How does a small protein hold on to a surface that is partly oily and partly charged? Hydrophobic side chains gain from being buried, but charged groups resist giving up their water unless a partner is waiting. Our target, a HIRAN domain-containing protein from Dreissena polymorpha, poses this problem with a site of strands and loops where leucines lie among arginines, lysines and glutamates.

Here is the target: MKKIVIRNKQVVGMHHYGRRALELLSTYHVKLKPNNPYDSMAVAVFDGLRKIGTLKRDCAKAVNEISLNKGKSRYLLRPLEEPIVRNRRTGPQQTCAIAFKIDESDISMVTTTAQMHTCIYIKVMELK

And here is the starting binder, a miniprotein of 78 residues: GKSLFEEEDELLAKRLAAKVKRRGTLKAKVSDSIRMEARYLGSGNFKVILRTEKGTFEMELNEEQFKKLVEALAALFD

Computed backbone of the complex, before any changes:
């Protein structure tokens, strides 16, 4: 079993859930929704059982494709920066990294897919 | 096993140290049961209070020690 870390992904929509920011020392998780007929590319961000935001649209697409749309893996999210406001209509966005576990049989496909999506950082490391 | 976000948490630790120096204080939630408060004492030293279910722990750390604590806290639930 190996893991992938994807960097430079933005979480948005926290203000819709009464938050201005994700906590920089907290660990969150994401859920893919490949079976959602209205938005199969949506990627929700959770603090425990509570949804607290979503990935920005382009980030959500990249994560779905790099993960091969496998919604059952445990996806961890670590905020890396304070939020910034680029556009008042869209609210704050916050740069994070996402890590997930992959089967060794998927490593080649996942790595190739990540490179094709011009992801800024991908690393594969052993889990012990 | 090591942190899932090893290099990322090193970067985070540097950023948090800089933020505490600039703002004077910082509160951060690690989990529902663990919270950190940090205060800059000057001269590269930090006062840190960890509030946990087992008690409150107070320490004075230099910048290197503070950054190592941040990395450990960030990775605690990986």
């Amino acid at each position: 079993m190996k893991k992938i870390v994807i960097r430079n992904k933005q979480v948005v929509g926290m203000h819709h859930y009464g938050r201005r920011a994700l906590e920089l020392l907290s660990t969150y998780h994401v859920k893919l929704k490949p079976n959602n007929p209205y938005d199969s590319m949506a990627v929700a961000v959770f603090d425990g059982l509570r949804k607290i935001g979503t990935l920005k649209r382009d980030c959500a697409k990249a994560v779905n494709e790099i993960s091969l749309n496998k919604g059952k893996s445990r996806y961890l999210l670590r905020p890396l920066e304070e939020p910034i406001v680029r556009n008042r209509r869209t609210g704050p966005q916050q740069t994070c990294a996402i890590a997930f576990k992959i089967d060794e049989s998927d490593i080649s496909m996942v790595t190739t897919t990540a490179q094709m999506h011009t992801c800024i950082y991908i690393k594969v490391m052993e889990l012990k | 096993g090591k942190s899932l976000f090893e290099e990322e948490d090193e970067l985070l630790a540097k950023r948090l140290a800089a933020k505490v120096k600039r703002r004077g204080t910082l509160k951060a939630k690690v989990s529902d049961s663990i919270r950190m408060e940090a205060r800059y004492l000057g001269s590269g030293n930090f006062k840190v209070i960890l509030r946990t279910e087992k008690g409150t722990f107070e320490m004075e750390l230099n910048e290197e020690q503070f950054k190592k604590l941040v990395e450990a806290l960030a990775a605690l639930f990986d």

Every structure and outcome we discuss is computed, with no binding measurement behind it. At each step a script makes one swap in the binder, and we compare the result with the working design, the best one so far.

## Step 1: Phe77Ile

We begin with Phe77Ile, and the predicted verdict is that it destabilizes binding. In the binder's final loop, Phe77 only grazes the target's Arg74. Isoleucine settles against the target's Leu25 and Ser26 instead, while the binder's Ala28 loses its hold on Leu25. The new contacts may simply come at the expense of an existing one. We keep the phenylalanine.

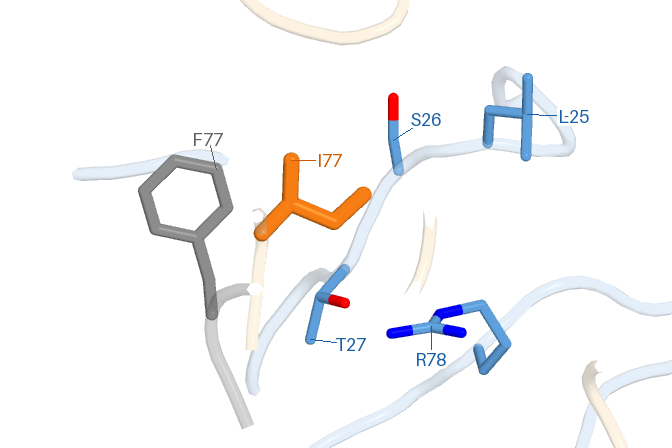
Phe77Ile near the target's Leu25, Ser26, Thr27 and Arg78, with the old side chain in gray, the new one in orange and target residues in blue. The close-ups each come from a single predicted structure, whose polar contacts are dashed; the description keeps to bonds found in a majority of the models.

## Step 2: Ala74Met

With Ala74Met applied, predicted binding is reduced. Ala74, in the binder's second helix, makes a backbone hydrogen bond to the target's Arg78. Methionine keeps that bond and adds packing against Leu25 and Arg78, but the binder's Phe5 slips off target Leu77, and its Lys29 off target Glu23. The longer side chain plausibly nudges the surfaces out of register, so alanine stays.

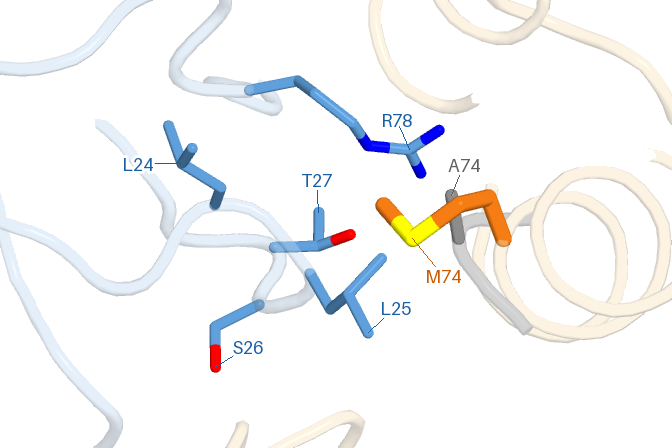
Ala74Met with target residues Leu24 through Thr27 and Arg78.

## Step 3: Gly1Asn

There is reason to expect that Gly1Asn makes binding neither stronger nor weaker. Neither residue makes a lasting contact from the binder's amino terminus. Elsewhere, the binder's Lys19 stops resting against target Glu82, at no apparent cost. The working design is unchanged.

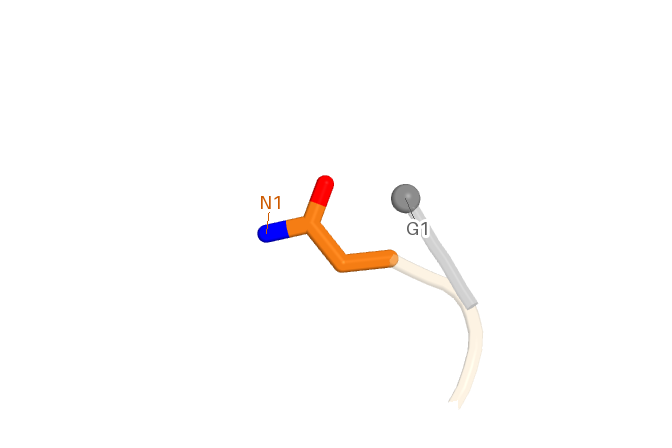
Gly1Asn, with the old binder overlaid on the new pose and no target residue near enough to draw.

## Step 4: Val30Ile

Next comes Val30Ile, which is computed to be destabilizing for binding. Val30 sits on the binder's first strand, against the target's Leu25. Isoleucine is only one methylene larger, yet the complex no longer has a reliable modelled arrangement. Crowding around Leu25 is a reasonable guess, though we have no trustworthy new contacts to test it against. Valine remains.

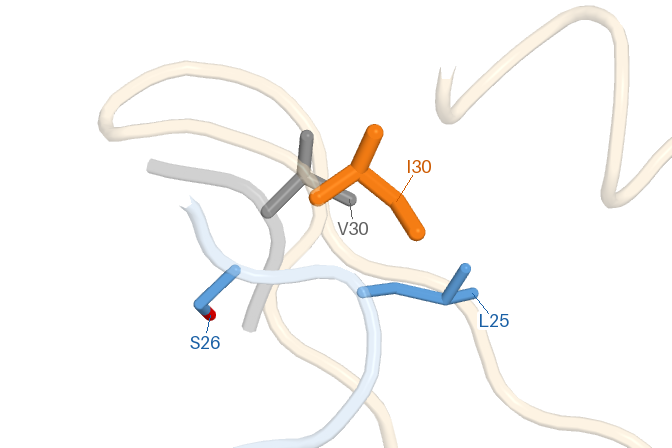
Val30Ile beside the target's Leu25 and Ser26.

## Step 5: Asp78Asn

With Asp78Asn in place, modelled binding is maintained. The binder's terminal aspartate forms a salt bridge with the target's Arg78, whereas neutral asparagine just brushes that arginine and Leu76. A salt bridge at a chain end may be worth little, since water competes for both charges. With nothing gained, we keep aspartate.

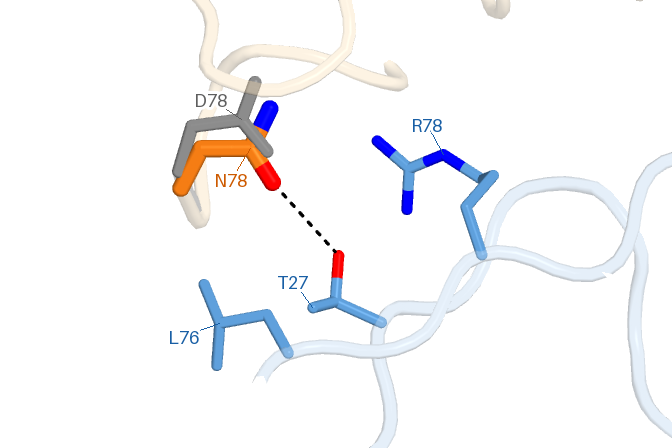
Asp78Asn with the target's Thr27, Leu76 and Arg78.

## Step 6: Leu12Phe

We should expect Leu12Phe to make binding much weaker. From the binder's first helix, Leu12 nestles against the target's Leu24. With phenylalanine, no dependable placement of the binder emerges. Both side chains are hydrophobic, so the likely trouble is shape: a broad, rigid ring may not fit where a branched aliphatic chain does. Leucine stays.

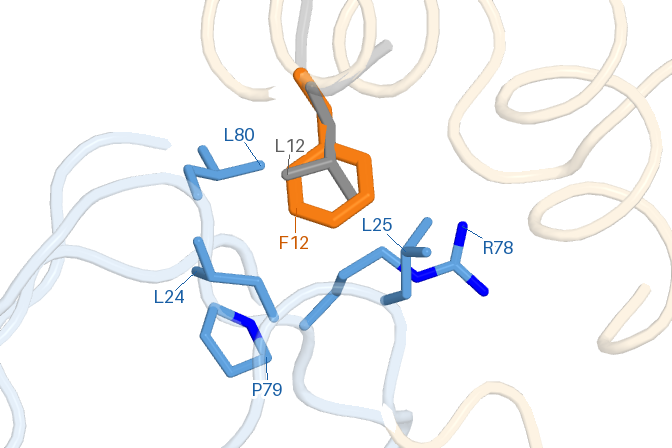
Leu12Phe among the target's Leu24, Leu25, Arg78, Pro79 and Leu80.

## Step 7: Glu6Leu

The swap here is Glu6Leu, and the predicted verdict is neutral. Glutamate and leucine alike scarcely reach the target's Lys123 from this spot on the first helix. The binder's Phe5 loses contact with target Leu77, and its Glu7 loses a salt bridge to Lys123, without a clear penalty. Position 6 seems peripheral, and we leave it alone.

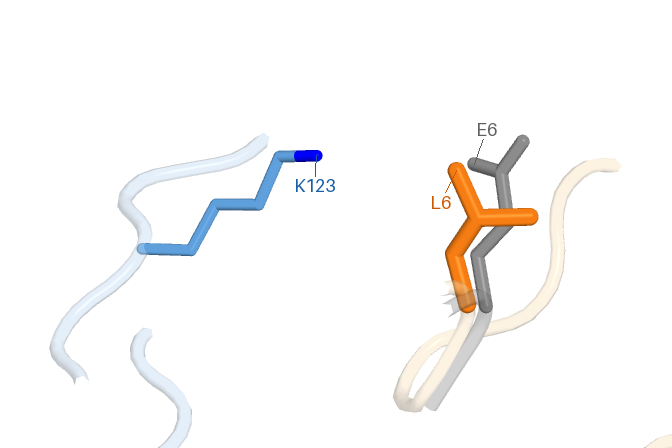
Glu6Leu near the target's Lys123.

## Step 8: Leu16Ile

With Leu16Ile applied, predicted binding is enhanced. Leu16, farther along the first helix, lies against the target's Leu25. Isoleucine engages Leu24 instead, and the binder's Leu12 gains contact with target Leu80. These side chains are isomers, so moving the branch closer to the backbone presumably seats the helix better on the target's leucines. Ile16 enters the working design.

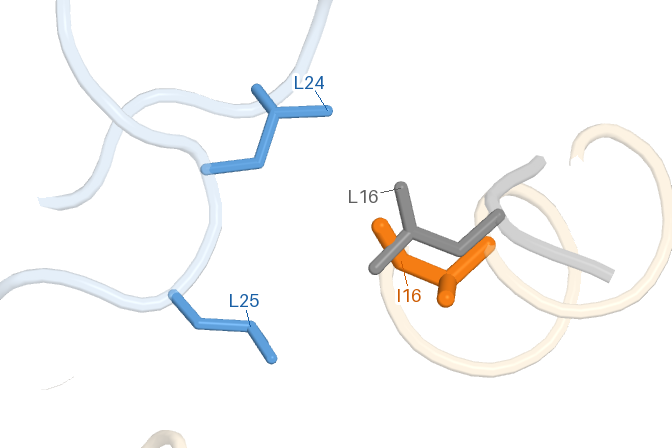
Leu16Ile beside the target's Leu24 and Leu25.

## Step 9: Phe5Glu

There is reason to expect that Phe5Glu makes binding stronger. Phe5, early in the first helix, covers a largely hydrophobic patch on the target's strands: Val5, Leu76, Leu77, Arg78, Ala97, Ile98 and Ala99. Glutamate leaves that patch to lie against Lys123 and form a salt bridge, and the whole binder shifts.

The binder's Leu4 moves from target Leu76 to Tyr121, and its Glu7 lets go of Lys123. Its Lys19 gains a salt bridge to target Glu23, which its Leu26 now touches too. With so much moving, the benefit may come from the new seating more than from any single contact. We carry Glu5 forward with Ile16.

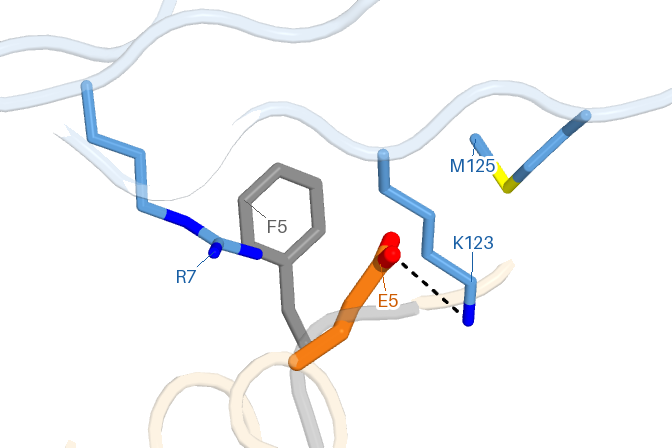
Phe5Glu with the target's Arg7, Lys123 and Met125, the old binder overlaid on the new pose.

## Step 10: Leu26Arg

Now we take Leu26Arg, computed to be neutral for binding. On the binder's first strand, leucine leans on the target's Glu23, and arginine turns that contact into a salt bridge. The binder's Glu8 also picks up a hydrogen bond to target Tyr121. The cost of desolvating the charges may offset these gains. We retain leucine.

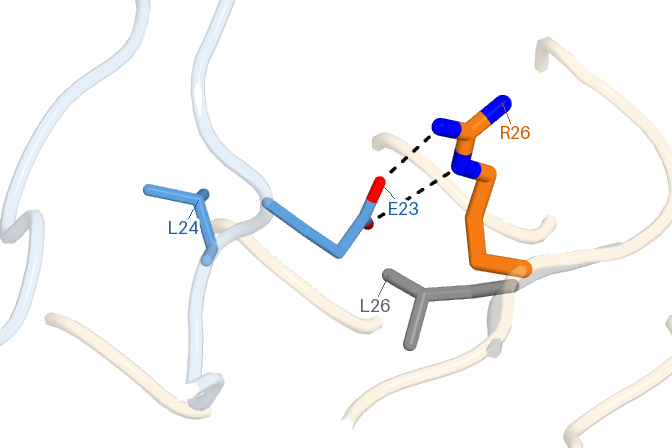
Leu26Arg with the target's Glu23 and Leu24.

## Step 11: Arg15Phe

With Arg15Phe applied, modelled binding is reduced. Arg15 reaches from the first helix to hydrogen bond with the backbone of target Leu80, while lying along Glu81 and forming a salt bridge with it. Phenylalanine merely skims Leu24 and Leu80. Losing a side chain that serves both a backbone acceptor and a carboxylate probably explains the decline, and arginine stays.

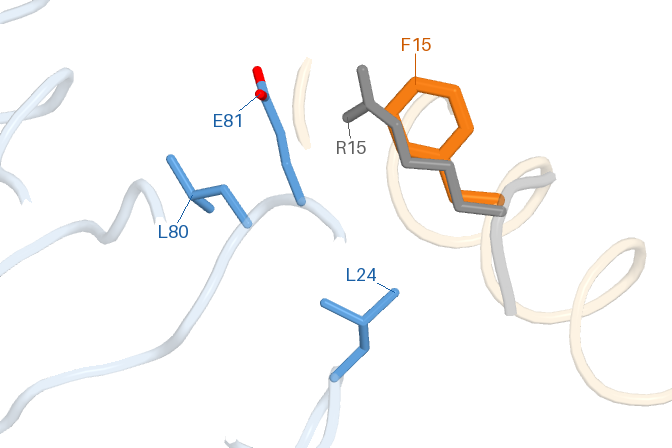
Arg15Phe near the target's Leu24, Leu80 and Glu81.

## Step 12: Val70Leu

We can expect Val70Leu to leave binding about where it is. In the working design, Val70 on the second helix presses on the target's Leu25. Leucine, though larger, makes only glancing contact. This part of the packing around Leu25 appears forgiving, but we have no reason to replace valine.

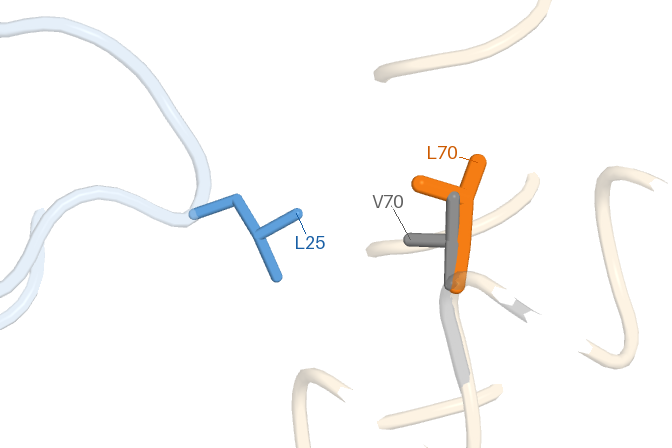
Val70Leu beside the target's Leu25.

## Step 13: Arg15Trp

For Arg15Trp, the predicted verdict is destabilizing. Tryptophan does rest against the target's Glu81, but arginine's salt bridge and its hydrogen bond to the Leu80 backbone are gone. The binder's Leu12 also loses touch with Leu80. Together with phenylalanine, this suggests that an aromatic surface cannot replace the charge and hydrogen bonding of a guanidinium group here. We keep Arg15.

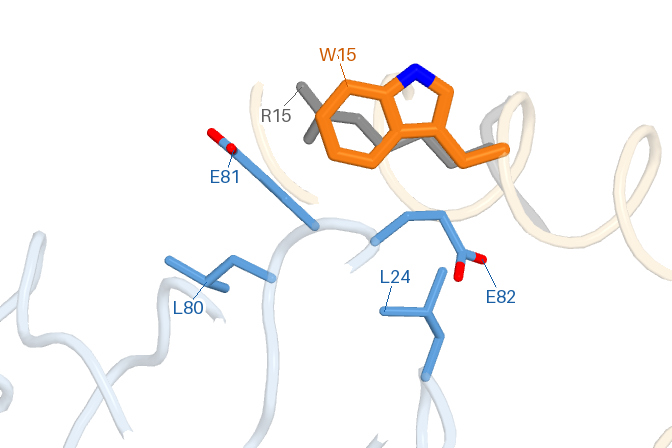
Arg15Trp with the target's Leu24, Leu80, Glu81 and Glu82.

## Step 14: Glu5Lys

With Glu5Lys applied, predicted binding is maintained. The salt bridge to the target's Lys123 disappears, the new lysine sits near the like-charged Arg78, and the binder's Glu8 stops packing against target Arg7. These contacts alone would suggest a loss. Since either charge is tolerated, the earlier gain probably owes more to removing phenylalanine than to pairing with Lys123. Glu5 remains in the working design.

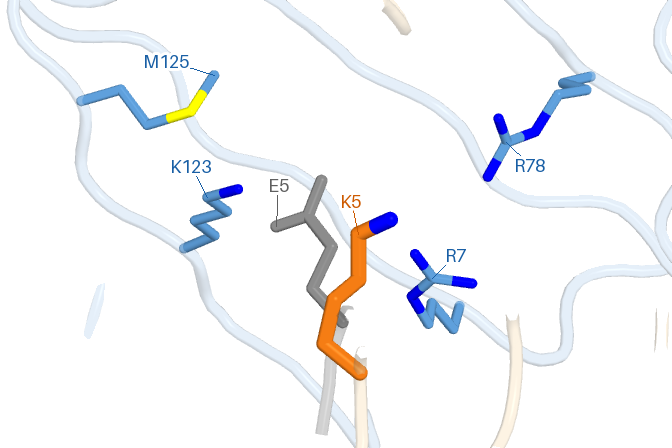
Glu5Lys with the target's Arg7, Arg78, Lys123 and Met125.

## Step 15: Leu4Tyr

There is reason to expect that Leu4Tyr neither strengthens nor weakens binding. At the start of the first helix, both side chains lie against the target's Tyr121. That ring seems content with an aliphatic or an aromatic neighbor, and we stay with leucine.

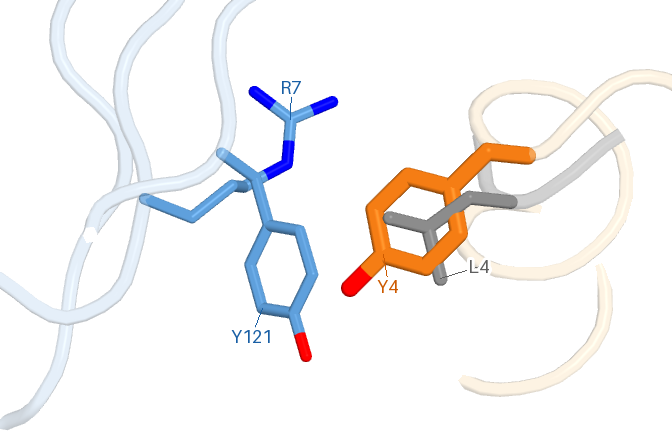
Leu4Tyr near the target's Arg7 and Tyr121.

## Step 16: Lys29Arg

The change is Lys29Arg, and its computed effect on binding is neutral. Both residues use their backbone, on the binder's first strand, to hydrogen bond with the target's Ser26 and with the backbone of Thr27. Exchanging one long, positive side chain for another leaves those bonds intact, which probably explains the indifference. Lysine stays.

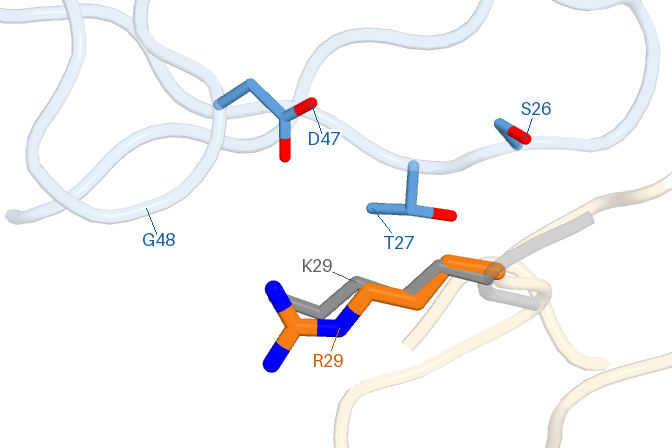
Lys29Arg with the target's Ser26, Thr27, Asp47 and Gly48.

## Step 17: Asp9Asn

With Asp9Asn applied, predicted binding is enhanced. Asp9, on the first helix, pairs with the target's Arg78 in the starting design but has no stable partner in the working design. Asparagine hydrogen bonds to that arginine. The binder's Leu12 now packs against Arg78 too, and its Glu8 hydrogen bonds to target Tyr121. A neutral amide may be easier to tuck in here than an unpaired charge. We keep Asn9.

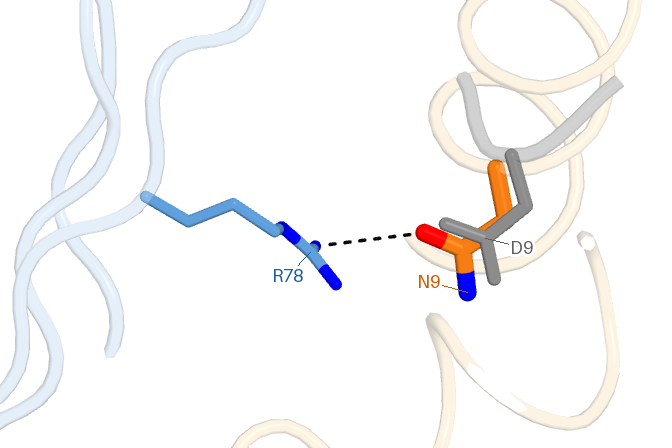
Asp9Asn beside the target's Arg78.

## What the target asks of a binder

The best design overall carries Phe5Glu, Asp9Asn and Leu16Ile. It is predicted to bind far better than the starting design, with a confidently modelled interface.

Here is its sequence: GKSLEEEENELLAKRIAAKVKRRGTLKAKVSDSIRMEARYLGSGNFKVILRTEKGTFEMELNEEQFKKLVEALAALFD

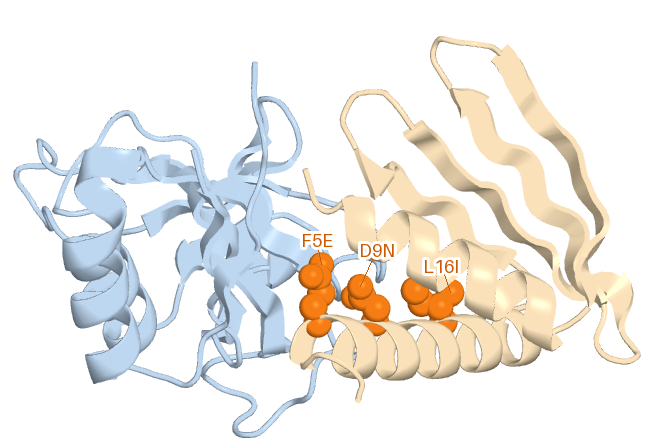
The whole final complex, with the target in pale blue, the binder in pale orange and the side chains that differ from the start as orange spheres.

The predictions favor closely fitted aliphatic side chains around the target's Leu24 and Leu25. The binder's Leu12 and Ile16 cover Leu24, while Ile16, Ala28, Val30, Met36, Val70 and Leu73 surround Leu25. Extra bulk is disfavored at binder positions 30 and 74, and especially at 12.

They also favor phenylalanine at binder position 77. In the final model it occupies much of the patch that Phe5 first covered, including the target's Val5, Leu76, Leu77, Ala97 and Ala99. Position 5 does better with a flexible, charged side chain, apparently of either sign, than with an aromatic ring.

Among polar contacts, the predictions favor arginine over aromatics at binder position 15, facing the target's Glu81 and Leu80 backbone, and a neutral amide at position 9, facing Arg78. The binder's Glu8 and Lys19 add salt bridges, to target Arg7 and to Glu23 and Glu82 respectively, though neither position is tested directly. Backbone hydrogen bonds from binder positions 29 and 30 hold the target's Ser26 and Thr27.

Binder positions 1, 4, 6, 26, 29, 70 and 78 tolerate the swaps tried. Overall, the predictions favor a precise hydrophobic fit and a few well-placed polar groups over added bulk or added salt bridges.